User: The target is the FAD-binding FR-type domain of mouse NADPH oxidase 4: RSNKPVTIISVINHPSDVMELRMIKENFKARPGQYIILHCPSVSALENHPFTLTMCPTETKATFGVHFKVVGDWTERFRDLLLPPSSQDSEILPFIHSRNYPKLYIDGPFGSPFEE

The starting minibinder is: NLFSEAEARRLAAEKKKAFRKQMEKYAKEGNKSAMRSFYRDFLENFINEADYHGISAKIILNVLRDTKKLFDKLMAQ

The predicted pose of the binder on its target:
Amino acid sequence: RSNKPVTIISVINHPSDVMELRMIKENFKARPGQYIILHCPSVSALENHPFTLTMCPTETKATFGVHFKVVGDWTERFRDLLLPPSSQDSEILPFIHSRNYPKLYIDGPFGSPFEE
Amino acid sequence: NLFSEAEARRLAAEKKKAFRKQMEKYAKEGNKSAMRSFYRDFLENFINEADYHGISAKIILNVLRDTKKLFDKLMAQ
């Protein structure tokens, strides 16, 4: 199976520099406590970053997601690609707001639920 | 609340048709701000409704792909 980019459906800018990323990927299954590894070539060609799933897909819901704190370096660059500097909205739909939407890849899930 | 595959495909077709009609209207008016706002509302509402009815990722992604293709075409005009 070729590794296709995930579909990012929303990016939510929360208080205290916390970003939420909601995604859909066909045939992706995961359980609470597992993590994924994110790769965004537009931010860095070589870096992969682990994030615990904060929303997992279910039998009825396809959407999954992560939260991350913007603390510098990669996370600042990633936020800047997902949110334009002049954005007034707390929720941004990267899916629609740029013709050159950054490609995002995930691996996973990894880890045991509520472990590792 | 859970849809059969046939009901899910019917909803998806209806949503794409309504999306096309309204988006083409905004594009004819040259109102790109309204196009973006409408697509934002469409995405949020469709995803919530799809999750409520248990619509598969495959059908959801088909709607997203088809609506994005039309959106990009109209934004480029």

Where do they meet?

Model: Binder helices 2 and 3 cover a hydrophobic patch formed by target Leu93, Phe95 and Ile96. The binder also reaches target Thr7, Ile24, Glu26, Thr60 and Lys61. All structures and outcomes here are computed predictions, with no binding measured.

User: Binder Asp51 touches target Lys61, and binder Lys68 touches target Phe95. Would you keep or drop a mutant with glycine in place of Asp51 and glutamate in place of Lys68?

Model: Drop it; predicted binding suffers greatly. No reliable complex emerges, and neither change can be blamed individually.

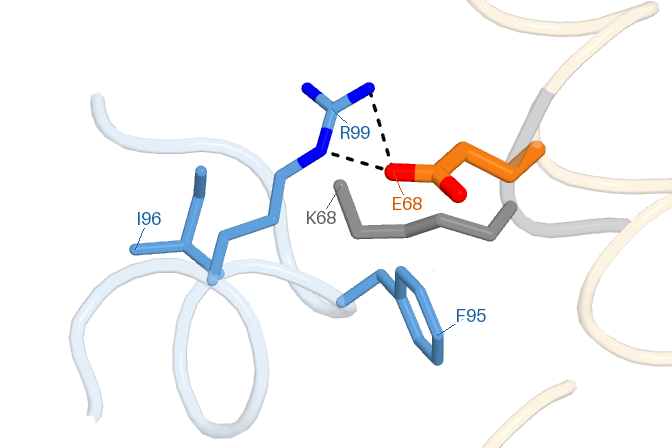
Glutamate in place of Lys68 near target Phe95, with the old side chain gray, the new orange and target residues blue. The close-ups each come from a single predicted structure, whose polar contacts are dashed; some don't hold up in repeat predictions, and the text doesn't count them.

User: Binder Arg40 forms a salt bridge with target Asp89 and touches target Leu93. Can I order valine in place of Arg40 plus leucine in place of Asp51 without losing binding?

Model: No, predicted binding drops sharply. The binder's placement is uncertain, but removing two charges near oppositely charged target residues may be costly.

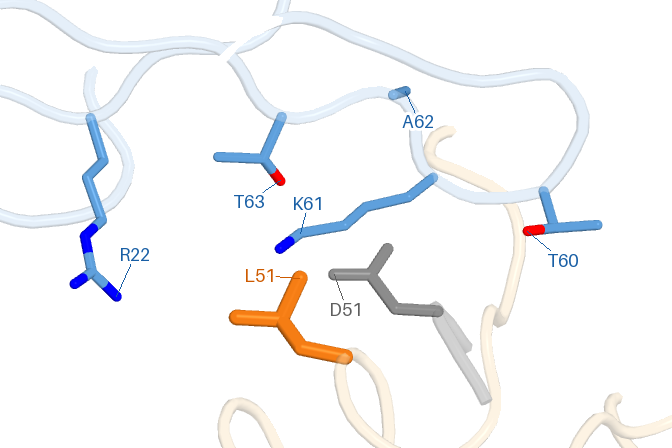
Leucine in place of Asp51, near target Arg22, Lys61 and Thr63.

User: Binder Leu64 rests against target Phe95. How does methionine in place of Leu64, with phenylalanine in place of Arg40, rank against the current lead?

Model: The lead, still the starting design, is predicted to bind more strongly. The mutant has no dependable geometry, though phenylalanine cannot keep arginine's salt bridge.

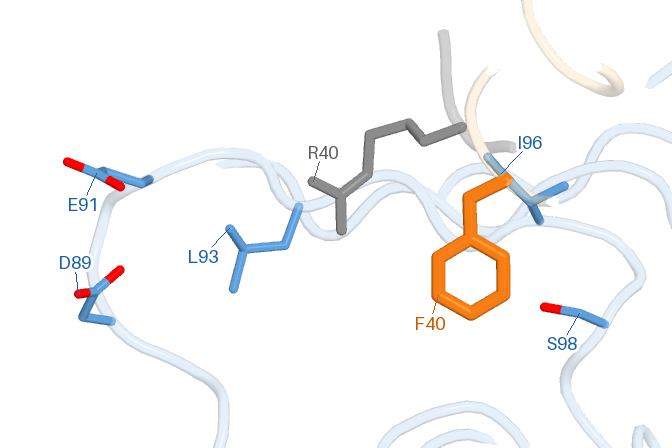
Phenylalanine in place of Arg40, near target Asp89 and Leu93.

User: Binder Arg36 grazes target Ile96, Leu43 contacts target Leu93 and Phe95, and Lys58 meets target Glu26. What is your estimate for glutamate in place of Arg36, phenylalanine in place of Leu43 and serine in place of Lys58?

Model: Binding weakens, by this prediction. Phe43 adds target Ile9 to its contacts, while Glu36 and Ser58 only brush the old partners. Losing positive charge near target Glu26 may contribute.

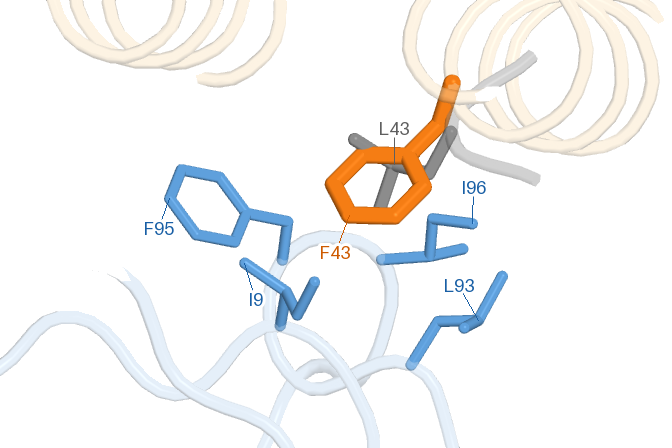
Phenylalanine in place of Leu43, near target Ile9, Leu93 and Phe95.

User: Binder Leu2, in a loop, lies against target Thr60. Is binding preserved with glutamate in place of Leu2?

Model: No, predicted binding is reduced. Glu2 still meets Thr60, but binder Tyr39 loses target Ile96. A charged group may suit this contact less than a nonpolar one.

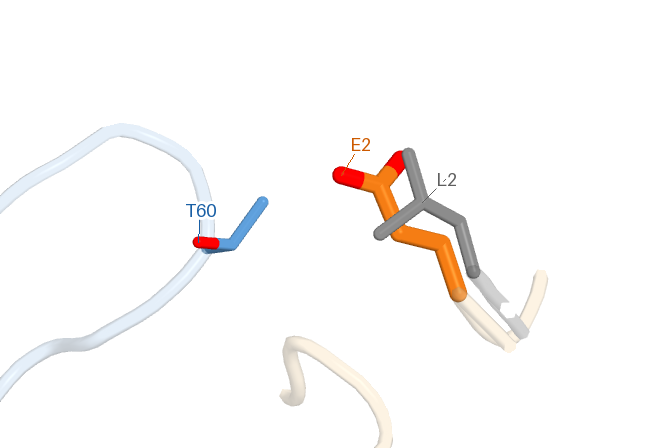
Glutamate in place of Leu2, beside target Thr60.

User: Binder loop residue Gly54 skims target Thr60. Does glutamate in place of Gly54 give tighter binding?

Model: No, modelled binding is far weaker, with no trustworthy placement. The loop may need glycine's flexibility or small size.

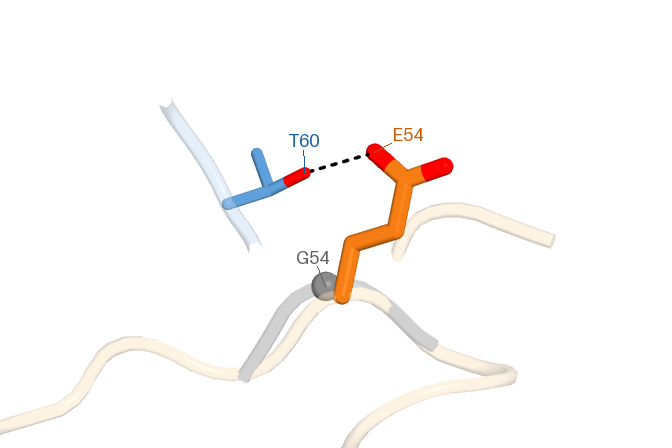
Glutamate in place of Gly54, beside target Thr60.

User: Binder Leu61 nestles against target Thr7, Ile24 and Glu26. Would you keep tyrosine in place of Leu61 together with arginine in place of Lys68?

Model: Drop it; predicted binding suffers badly. Larger side chains might crowd helix 3's contact face, but the complex is too uncertain to tell.

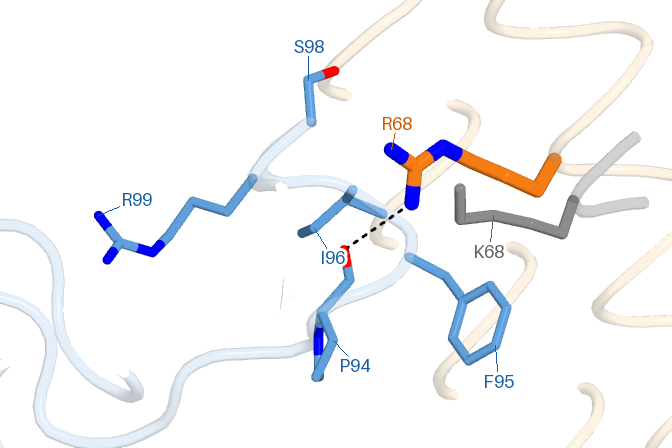
Arginine in place of Lys68, near target Phe95 and Arg99.

User: Binder Tyr39 contacts target Phe95 and Ile96. Can I safely order tryptophan in place of Tyr39 with arginine in place of Leu64?

Model: No, binding is expected to fall steeply. The new contacts are unresolved; extra bulk or charge could disrupt the hydrophobic fit around target Phe95.

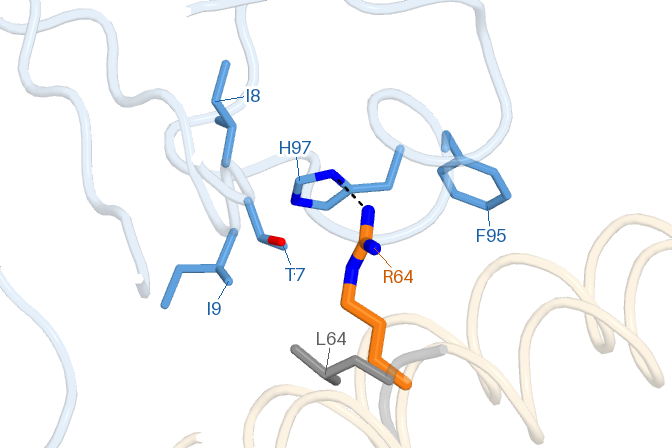
Arginine in place of Leu64, near target Ile9 and Phe95.

User: Rank lysine in place of Arg40 plus threonine in place of Leu43 against the current lead. Both old residues touch target Leu93.

Model: The lead has stronger predicted binding. Lys40 meets target Pro94 without bridging to target Asp89, Thr43 retains only target Phe95, and binder Lys68 gains target Arg99. Losing the bridge and both Leu93 contacts plausibly outweighs the gains.

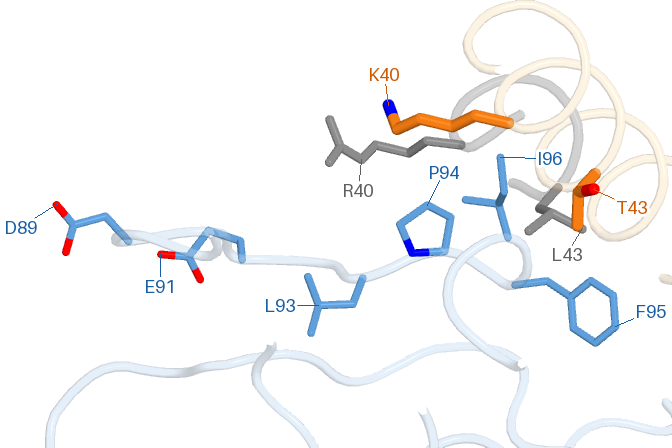
Lysine in place of Arg40 and threonine in place of Leu43, near target Asp89, Leu93, Pro94 and Phe95.

User: Binder Leu11, in helix 1, has no steady target contact, while Phe71 touches target Ile96. What is your estimate for phenylalanine in place of Leu11, glutamate in place of Asp51 and tyrosine in place of Phe71?

Model: Binding strengthens, by this prediction, and this mutant becomes the current lead. The binder shifts. Glu51 keeps target Lys61, forms a salt bridge with target Arg22 and hydrogen-bonds to target Thr63. Phe11 and Tyr71 make no steady contact; binder Ala57 gains target Ile24, and Lys68 loses target Phe95. Glutamate's longer reach may help, but its effect is not isolated.

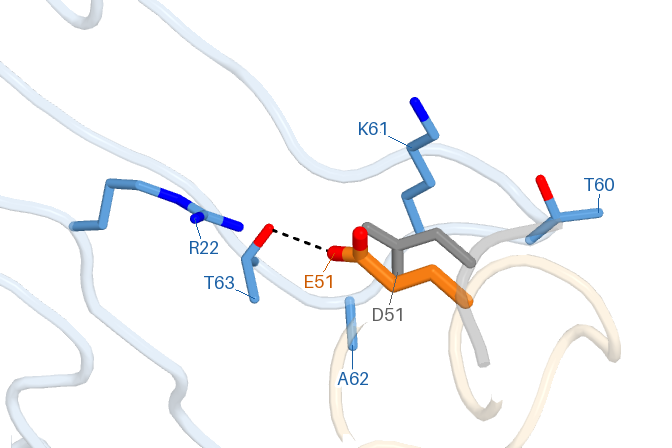
Glutamate in place of Asp51, near target Arg22, Lys61 and Thr63.

User: Binder Glu44, near target Glu91 in the starting design, now lacks a steady partner. Is binding preserved with lysine in place of Glu44?

Model: Preserved and improved, in the prediction, so the change joins the lead. Lys44 forms a salt bridge with target Glu91 and lies against target Leu93, suggesting that a positive charge suits this acidic spot. As the binder shifts, its Glu51 trades target Arg22 for a hydrogen bond to Thr63's backbone, Lys68 regains target Phe95, and Ala57 and Ile60 loosen from target Ile24.

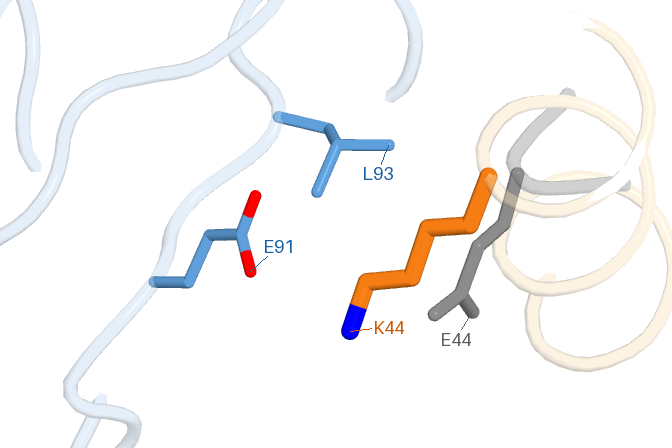
Lysine in place of Glu44, near target Glu91 and Leu93.

User: Binder Leu61 still touches target Thr7, Ile24 and Glu26. Does lysine in place of Leu61 bind more tightly than the current lead?

Model: No, less tightly, as modelled. Lys61 makes a salt bridge with Glu26 but loses leucine's packing. Binder Ile60 gains target Ile24, Leu43 loses target Ile96, and Glu51 loses its bond to the target backbone. The charge pair apparently cannot replace a nonpolar fit.

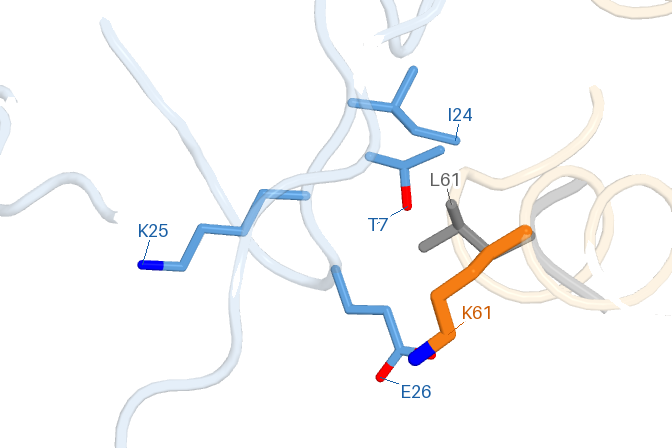
Lysine in place of Leu61, near target Thr7, Ile24 and Glu26.

User: Would you keep or drop phenylalanine in place of Leu61?

Model: Drop it; predicted binding suffers. Phe61 retains only target Thr7, with the same gain and losses elsewhere as lysine. Shape seems to matter here as well as hydrophobicity.

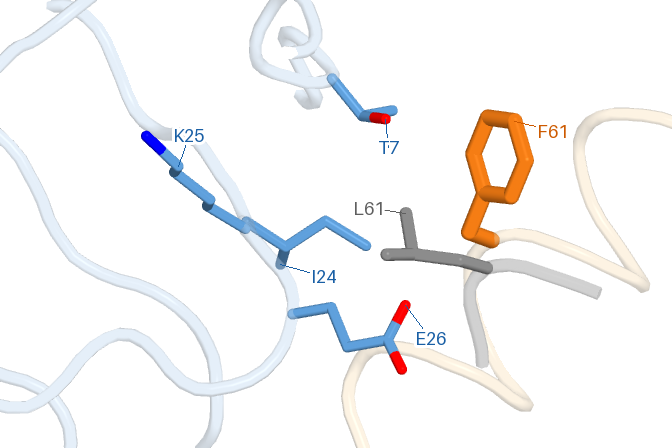
Phenylalanine in place of Leu61, near target Thr7, Ile24 and Glu26.

User: Binder Ile60 brushes target Ile24 and Ala62, and Tyr71 now contacts target Ile96. Can I order tryptophan in place of both Ile60 and Tyr71, plus lysine in place of Leu61, without losing binding?

Model: No, predicted binding drops greatly, leaving no credible arrangement. Lys61 is unfavorable alone, and the bulky tryptophans may compound that.

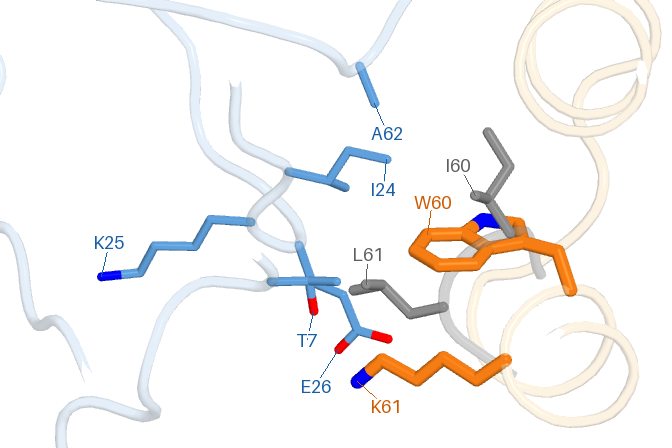
Lysine in place of Leu61 and tryptophan in place of Ile60, near target Ile24, Glu26 and Ala62.

User: Binder Arg40 now lightly touches target Asp89, Leu93 and their neighbors, while Ala57 grazes target Ile24 through Glu26 and Ala62. How does histidine in place of Arg40 with lysine in place of Ala57 rank?

Model: The current lead is predicted to bind far more strongly. The mutant cannot be placed reliably, so contacts offer no explanation.

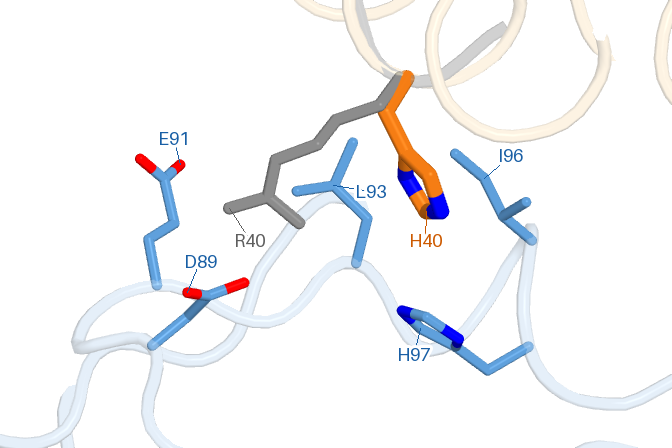
Histidine in place of Arg40, overlaid on the earlier design's pose, near target Asp89, Leu93 and Ile96.

User: Binder loop residues Phe3 and Asn31 lack steady target contacts. What is your estimate for leucine in place of Phe3 and aspartate in place of Asn31?

Model: Binding strengthens, by this prediction, and both changes carry forward. Neither new residue steadily touches the target, and binder Leu43 loses target Ile96, so the contacts do not explain the gain.

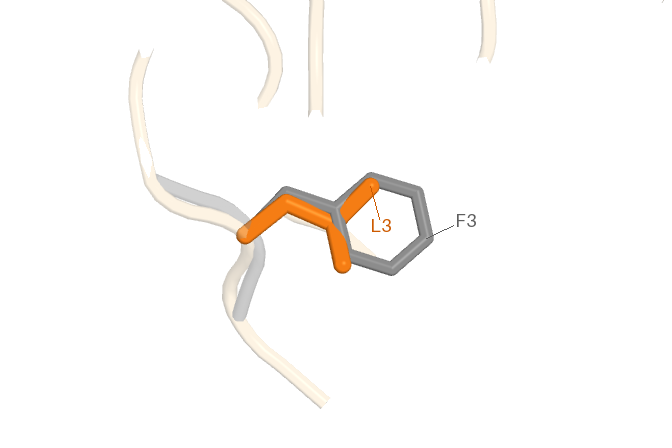
Leucine in place of Phe3, with no target residue close enough to draw.

User: Which design is best overall?

Model: The one carrying Leu3, Phe11, Asp31, Lys44, Glu51 and Tyr71. Its interface is confidently modelled, and its predicted binding is far better than the starting design's: NLLSEAEARRFAAEKKKAFRKQMEKYAKEGDKSAMRSFYRDFLKNFINEAEYHGISAKIILNVLRDTKKLYDKLMAQ

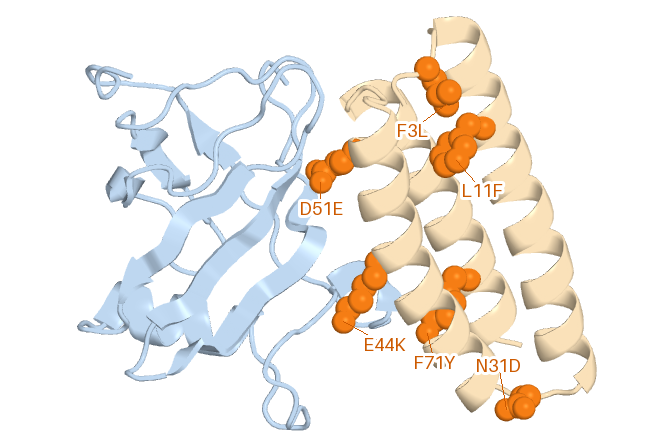
The final complex, with the target pale blue, the binder pale orange and side chains that differ from the start as orange spheres.

User: What does this target want from a binder?

Model: The predictions favor covering target Leu93, Phe95 and Ile96 with aromatic and aliphatic side chains: binder Tyr39, Leu43, Leu64 and Tyr71, supported by the long chains of Arg36, Arg40 and Lys68. Lys68 and Tyr71 also hydrogen-bond to the target backbone there.

Around that patch, they favor positive Lys44 opposite target Glu91, Leu61 against target Thr7 and Ile24, and Leu2 against target Thr60. Binder Lys58 meets target Glu26, and Glu51 hydrogen-bonds to target Thr63, though neither is assessed alone.

They disfavor glutamate at binder positions 2 and 54, and lysine or phenylalanine at 61. Replacing binder Arg40, Leu43, Leu64 or Lys68 also looks risky, although that evidence comes only from combined changes.